User: Which surface does this nanobody cover on its target, an archaeal DUF1844 domain-containing protein?

Target: MFQDKETETFFTVVHMFQRSAMANLGLLEHPEGGLKFNFSEAKDIIDILRMLQNKTQGNLDASAEAMLKGVISELQMQFMQGPKRKKRMEEEEANMQNVRQTFENPRQAPVEDVSSEE

Starting nanobody: DVQLVESGGGLVNPGGSLRLSCAASGRTFGIFSMGWFRQAPGKEREFVVAISRDGTTLDAVSLEGRFTISRDNAKNTVYLQINSLRPEDTAVYYCASSLLLLFTSSFAAKFVDYWGQGTLVTVSS

Predicted structure:
């Protein structure tokens, strides 16, 4: 339990940013639907949380300080793993599309753009 | 999205034991701390026990160590072992997941991200 109401309210804000960062790292359903990646936005959110950590230095008890540090550390780790997570998801989507196209359209008409149009 | 489904509730005799299970769906089980809460009739939902992603546990001091949580990340499942059951343990038990649960020794239900539907444990008198 947090020691006072203001600290509890502070962590309501931290939790909101934590969820938003995770949603931009492909780890939670994005408000726009589905799993999405926006590394620029995720980085900006992590920077906001680091700013809050700096501005609250000396004003959080040991438990609250450890909690904020843990939130930031986890988000930084997930940010670093984000590109690999995105690549894996894109590869899975490409495999699914390839399988579907093989069953539905075993032969595709070739796209021809021969130099005769010059 | 995560869906949590509890099972294993039922009627037990005082002094008995019960094991609850919570199966989690979704691809992101591993980013959550997991926990159990309970709600007795006419009471507020209260914290029982939680486990972090790395297996570190936190339990409510008033429960005297009778409640043990474990997790199996390969099966996306969390377990609650309840020993030495007492009539006051009668409650609906809820599985919970949170991004925030195990960064502090304090825990409030308002920070739970996903709740299960609950499973009833009744301890006969």

Reply: It covers a mostly helical surface. CDR3 lies across the target's Phe2, Glu8 to Met22, and Met67, while CDR1 meets the loop around target Leu27 and CDR2 reaches target Glu74. Numbering is sequential along each chain rather than by an antibody scheme. All structures, and all verdicts on whether binding strengthens, weakens or holds, are computed rather than measured.

User: The first trial combines L99I, L100F, F111P and Y114H in CDR3. What happens?

Reply: Predicted affinity falls sharply, and no reliable complex emerges. In the baseline, the best design so far, binder Leu99 rests on target Gln18, Arg19 and Met22, Leu100 on target His15 and Met67, and Phe111 on target Phe2, Glu8, Phe11, Thr12 and His15. Binder Tyr114 only grazes target Leu28. Losing the Phe111 ring is a plausible cause, but the mutations cannot be separated.

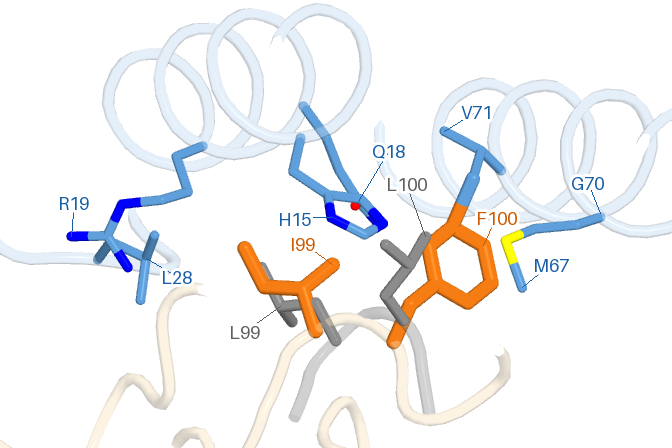
L99I and L100F near target His15, Gln18, Arg19 and Met67, with old side chains gray, new ones orange and target residues blue. The close-ups each come from a single predicted structure, whose polar contacts are dashed; a bond that most other predictions lack is treated as absent in the text.

User: What about F103G alone?

Reply: It is predicted to be neutral and is not kept. Binder Phe103 lies against target Met67, whereas glycine just brushes Ser63 and Met67. Binder Leu100 gains contact with target Phe11. This CDR3 ring appears dispensable.

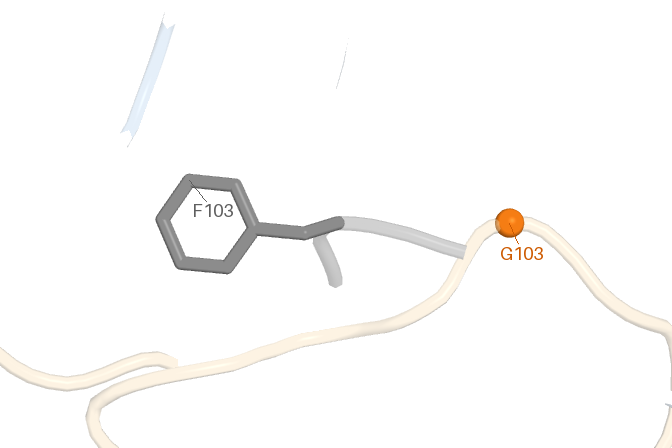
F103G, with no target residue near enough to draw.

User: And F103G together with S98T, L101P and T104P?

Reply: Predicted affinity rises, making this the baseline. Pro101 settles against target Gly70 and Val71, where leucine had no lasting contact. Pro104 meets target Ser63, whereas threonine skimmed Met67. Thr98 newly grazes target His15, Gly103 makes no stable contact, and binder Thr28 loses its hydrogen bond to the target Leu27 backbone. The prolines may stiffen CDR3 while adding nonpolar contact, though neither is tested alone.

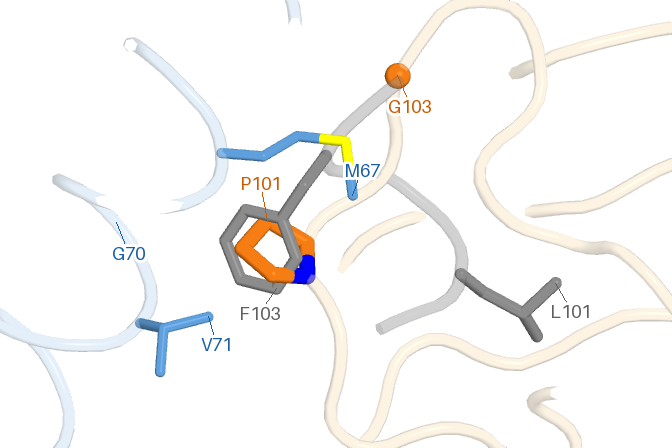
L101P and F103G beside target Met67, Gly70 and Val71.

User: How do R27L, L99I, L100P and F111W fare?

Reply: The variant is far inferior by the score, with no trustworthy pose. Replacing CDR1's Arg27 removes a salt bridge to target Glu92, and the other mutations reshape three hydrophobic CDR3 contacts. Greasy side chains alone evidently do not suffice, although the culprit is unclear.

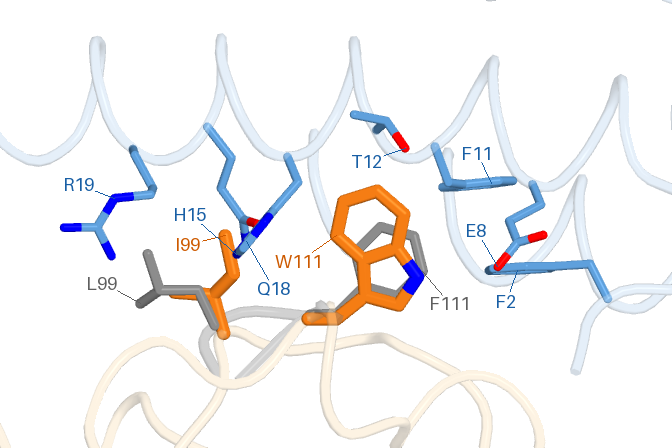
F111W and L99I with target Phe2, Phe11, His15, Gln18 and Arg19.

User: What does S106V do?

Reply: Predicted affinity holds steady, so the baseline stays. Valine packs against target Met67, which this CDR3 serine hardly reaches. A nonpolar side chain suits methionine, yet the extra contact brings no clear gain.

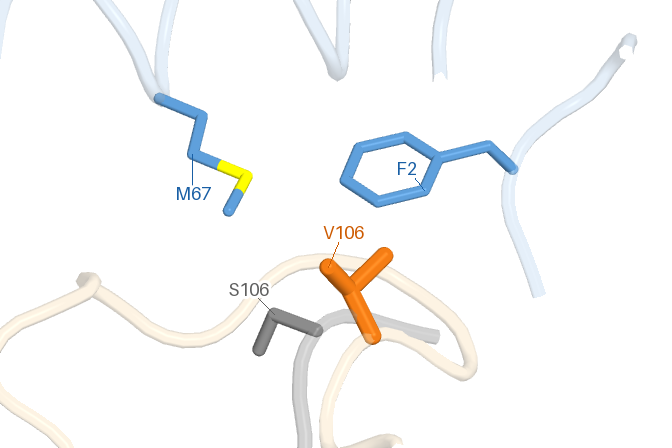
S106V beside target Phe2 and Met67.

User: Suppose the trial is R27L, T98S, K110R and D113F.

Reply: That set is predicted to be strongly deleterious, and its placement is uncertain. In the baseline, binder Asp113 hydrogen-bonds to target His15 and pairs with Arg19, neither of which phenylalanine can reproduce. Binder Arg27's bridge to target Glu92 also goes. K110R retains the charge facing target Glu8, and T98S alters only a faint touch on target His15. The lost polar partners may explain the drop.

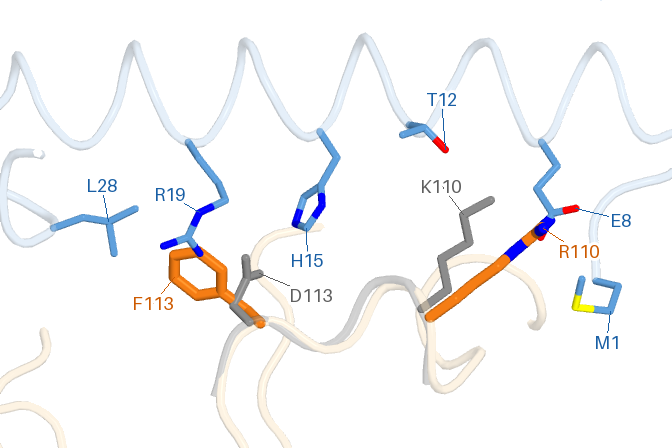
D113F and K110R near target Glu8, Thr12, His15 and Arg19.

User: What comes of T56R in CDR2 with A109P in CDR3?

Reply: The pair is superior by the score and joins the baseline. Neither position holds a steady contact with the target before or after, so contacts do not explain the gain. Proline might restrain the loop, but either mutation could be responsible.

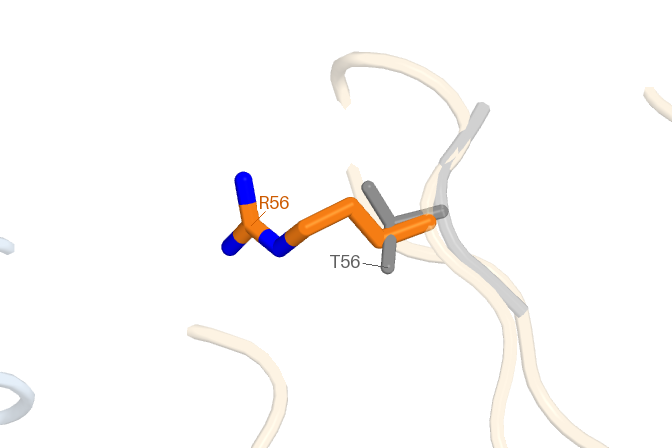
T56R, with no target residue within drawing range.

User: And P104L, S106M, K110Q and D113Y?

Reply: Predicted affinity falls steeply, leaving no dependable model of the complex. Binder Pro104 had rested on target Met1 and Ser63, and Ser106 had brushed target Met67. The other mutations remove the charges of binder Lys110, beside target Glu8, and Asp113, hydrogen-bonded to target His15. Both loop shape and charge pairing could suffer.

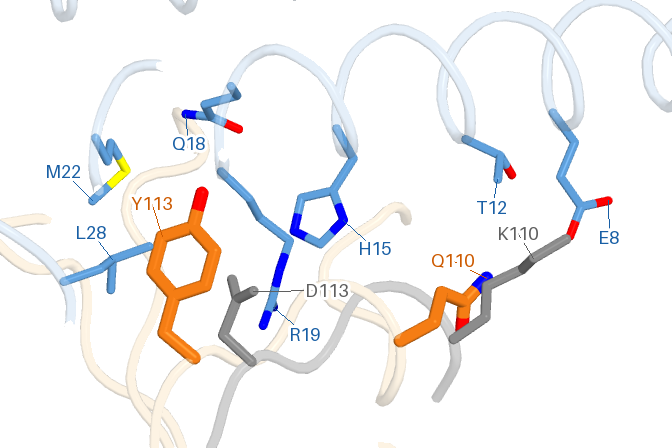
D113Y and K110Q near target Glu8, His15 and Arg19.

User: How does F107G compare?

Reply: It is predicted to be beneficial and is carried forward. Neither residue at this CDR3 position engages the target steadily, but binder Pro104 gains contact with target Phe2, and binder Ser105 with target Met67. Removing the ring may let the neighboring stretch settle closer.

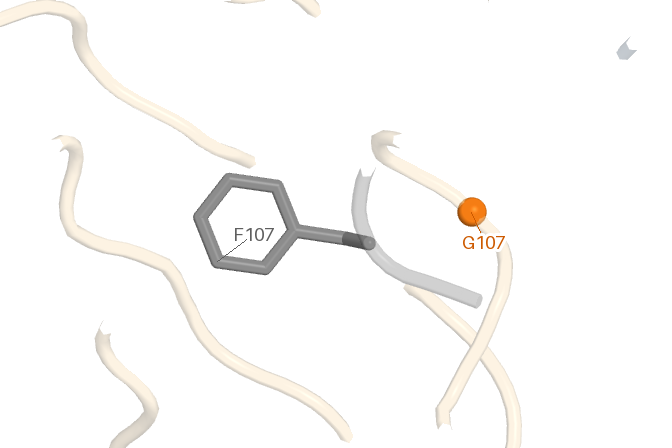
F107G, with no target residue close enough to show.

User: What about G30S in CDR1?

Reply: It is about level by the score, and the baseline stands. Neither glycine nor serine has a lasting target contact. Binder Arg27 loses its packing against target Leu35, apparently at little cost.

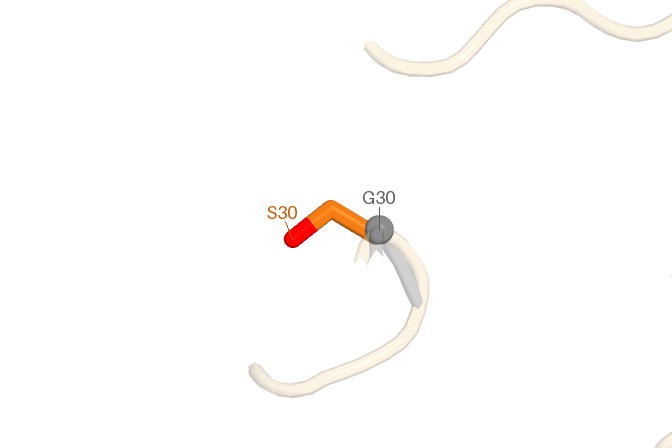
G30S, with no target residue near enough to draw.

User: And G30S with S105G?

Reply: The combination is predicted to be neutral and is not adopted. Binder Ser30 again stays clear of the target. Ser105 sits against target Phe2 and Met67, which glycine only skims, so the serine side chain seems to contribute little.

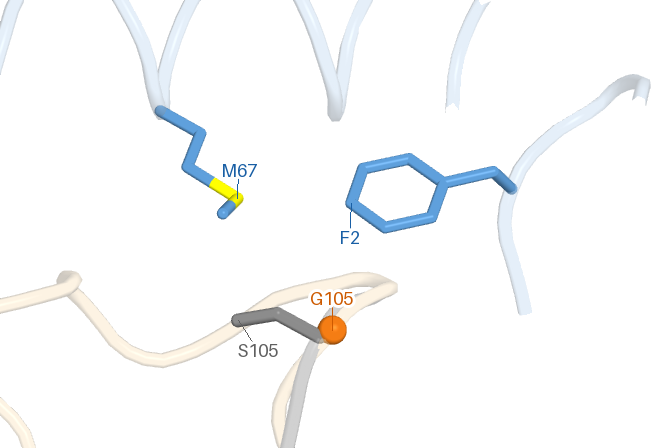
S105G beside target Phe2 and Met67.

User: What is the effect of F111T?

Reply: Predicted affinity falls heavily, and the binder can no longer be placed with confidence. Its Phe111 spans target Phe2, Glu8, Phe11, Thr12 and His15, a patch rich in rings that small, polar threonine is unlikely to fill. This single mutation marks Phe111 as a probable anchor. The earlier proline and tryptophan variants fit that reading, though they carry other mutations.

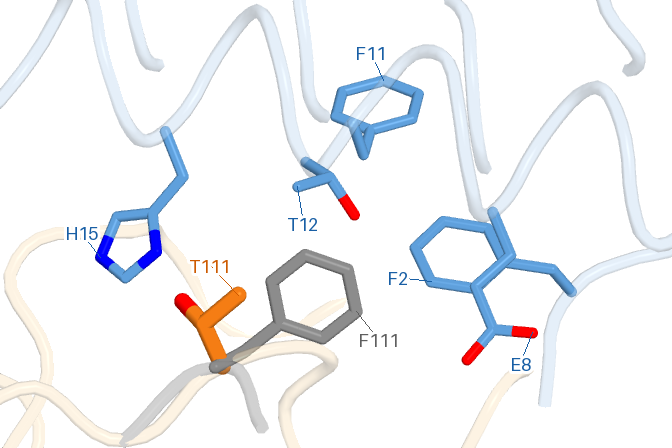
F111T among target Phe2, Glu8, Phe11, Thr12 and His15.

User: And D113L?

Reply: It is markedly inferior by the score. Leucine lies against target Arg19 and Leu28, but gives up aspartate's hydrogen bond to His15 and salt bridge to Arg19. Nonpolar packing seems a poor substitute for a carboxylate here, consistent with the earlier phenylalanine and tyrosine variants.

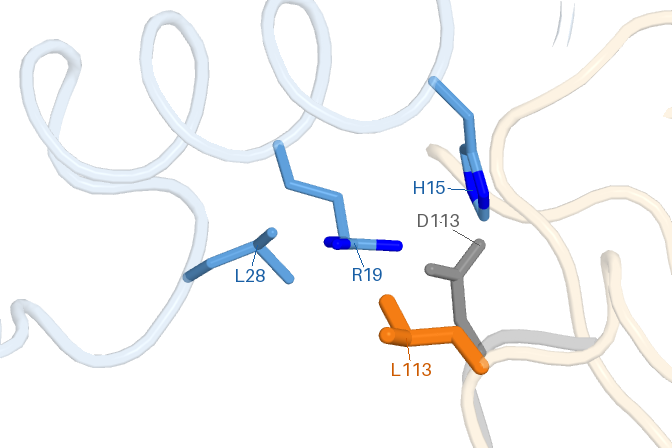
D113L with target His15, Arg19 and Leu28.

User: How does L100V with S105G turn out?

Reply: It is predicted to be highly deleterious. Valine keeps leucine's contact with target His15 and adds Met67, while Gly105 again loosens contact with target Phe2 and Met67. Since S105G is tolerated alongside G30S, suspicion falls on L100V, though the contacts do not explain the loss.

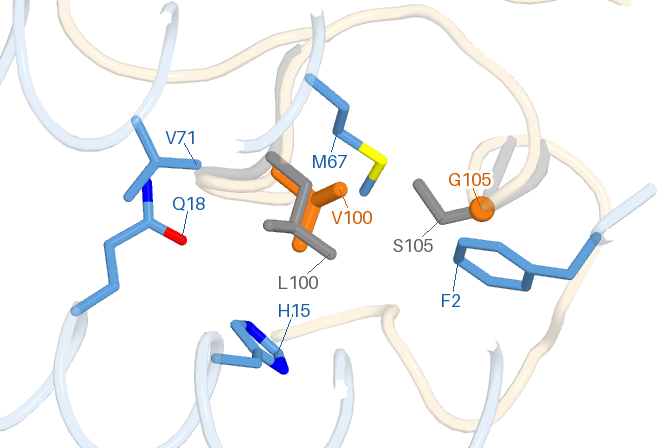
L100V and S105G near target Phe2, His15, Met67 and Val71.

User: What does S105F do?

Reply: Predicted affinity falls a long way. Phenylalanine fails to keep serine's contacts with target Phe2 and Met67. Neighboring binder Pro104 loses its backbone hydrogen bond to target Met1 and its packing on Met1 and Ser63, although binder Tyr114 gains contact with target Leu28. With glycine tolerated here, the ring is probably too bulky and displaces the loop.

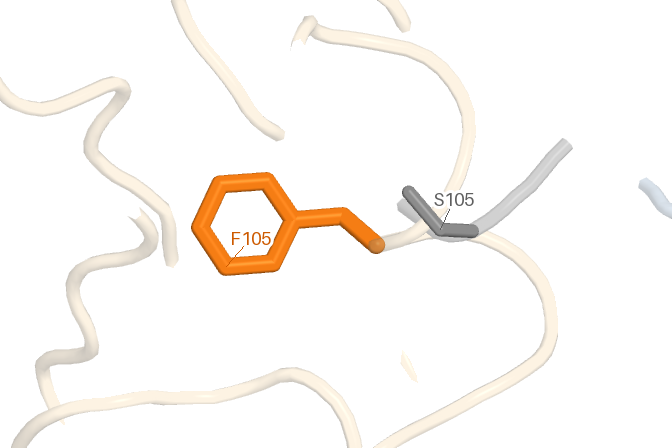
S105F, with no target residue within drawing range.

User: Which design is best overall?

Reply: It is the baseline carrying T56R, S98T, L101P, F103G, T104P, F107G and A109P. It is far superior to the start by the score, and its interface is modelled with confidence.

Final nanobody: DVQLVESGGGLVNPGGSLRLSCAASGRTFGIFSMGWFRQAPGKEREFVVAISRDGRTLDAVSLEGRFTISRDNAKNTVYLQINSLRPEDTAVYYCASTLLPLGPSSGAPKFVDYWGQGTLVTVSS

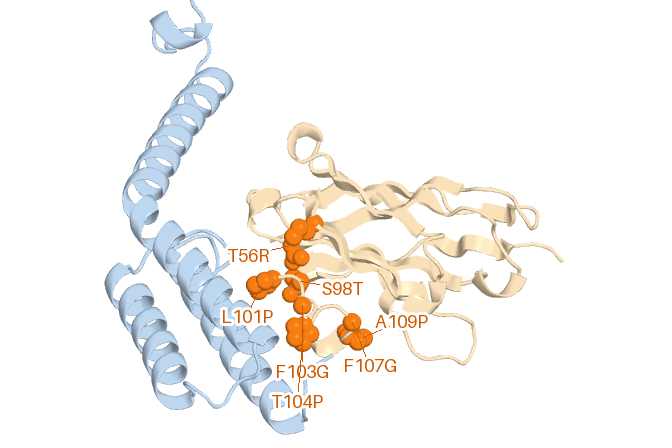
The whole final complex, with the target pale blue, the binder pale orange and side chains that differ from the start as orange spheres.

User: What does this target want from a binder?

Reply: The predictions favor an interface carried by CDR3. The clearest preferences are phenylalanine at binder position 111, against target Phe2, Phe11 and His15, and aspartate at 113, facing target His15 and Arg19. Leucine appears preferred at 100, and position 105 suits a small residue beside target Phe2 and Met67.

Prolines at binder positions 101 and 104 fit against target Met67 and Val71, and Met1, Phe2 and Ser63, respectively, though their predicted benefit comes as part of a group. Glycine is favored over phenylalanine at 107. Binder Leu99 on target Gln18, Arg19 and Met22, Lys110 paired with target Glu8, and Arg53 paired with target Glu74 persist, but none is tested alone.

The predictions argue against a small polar residue at binder position 111, a hydrophobic one at 113, bulk at 105 and, less certainly, a shorter branched side chain at 100.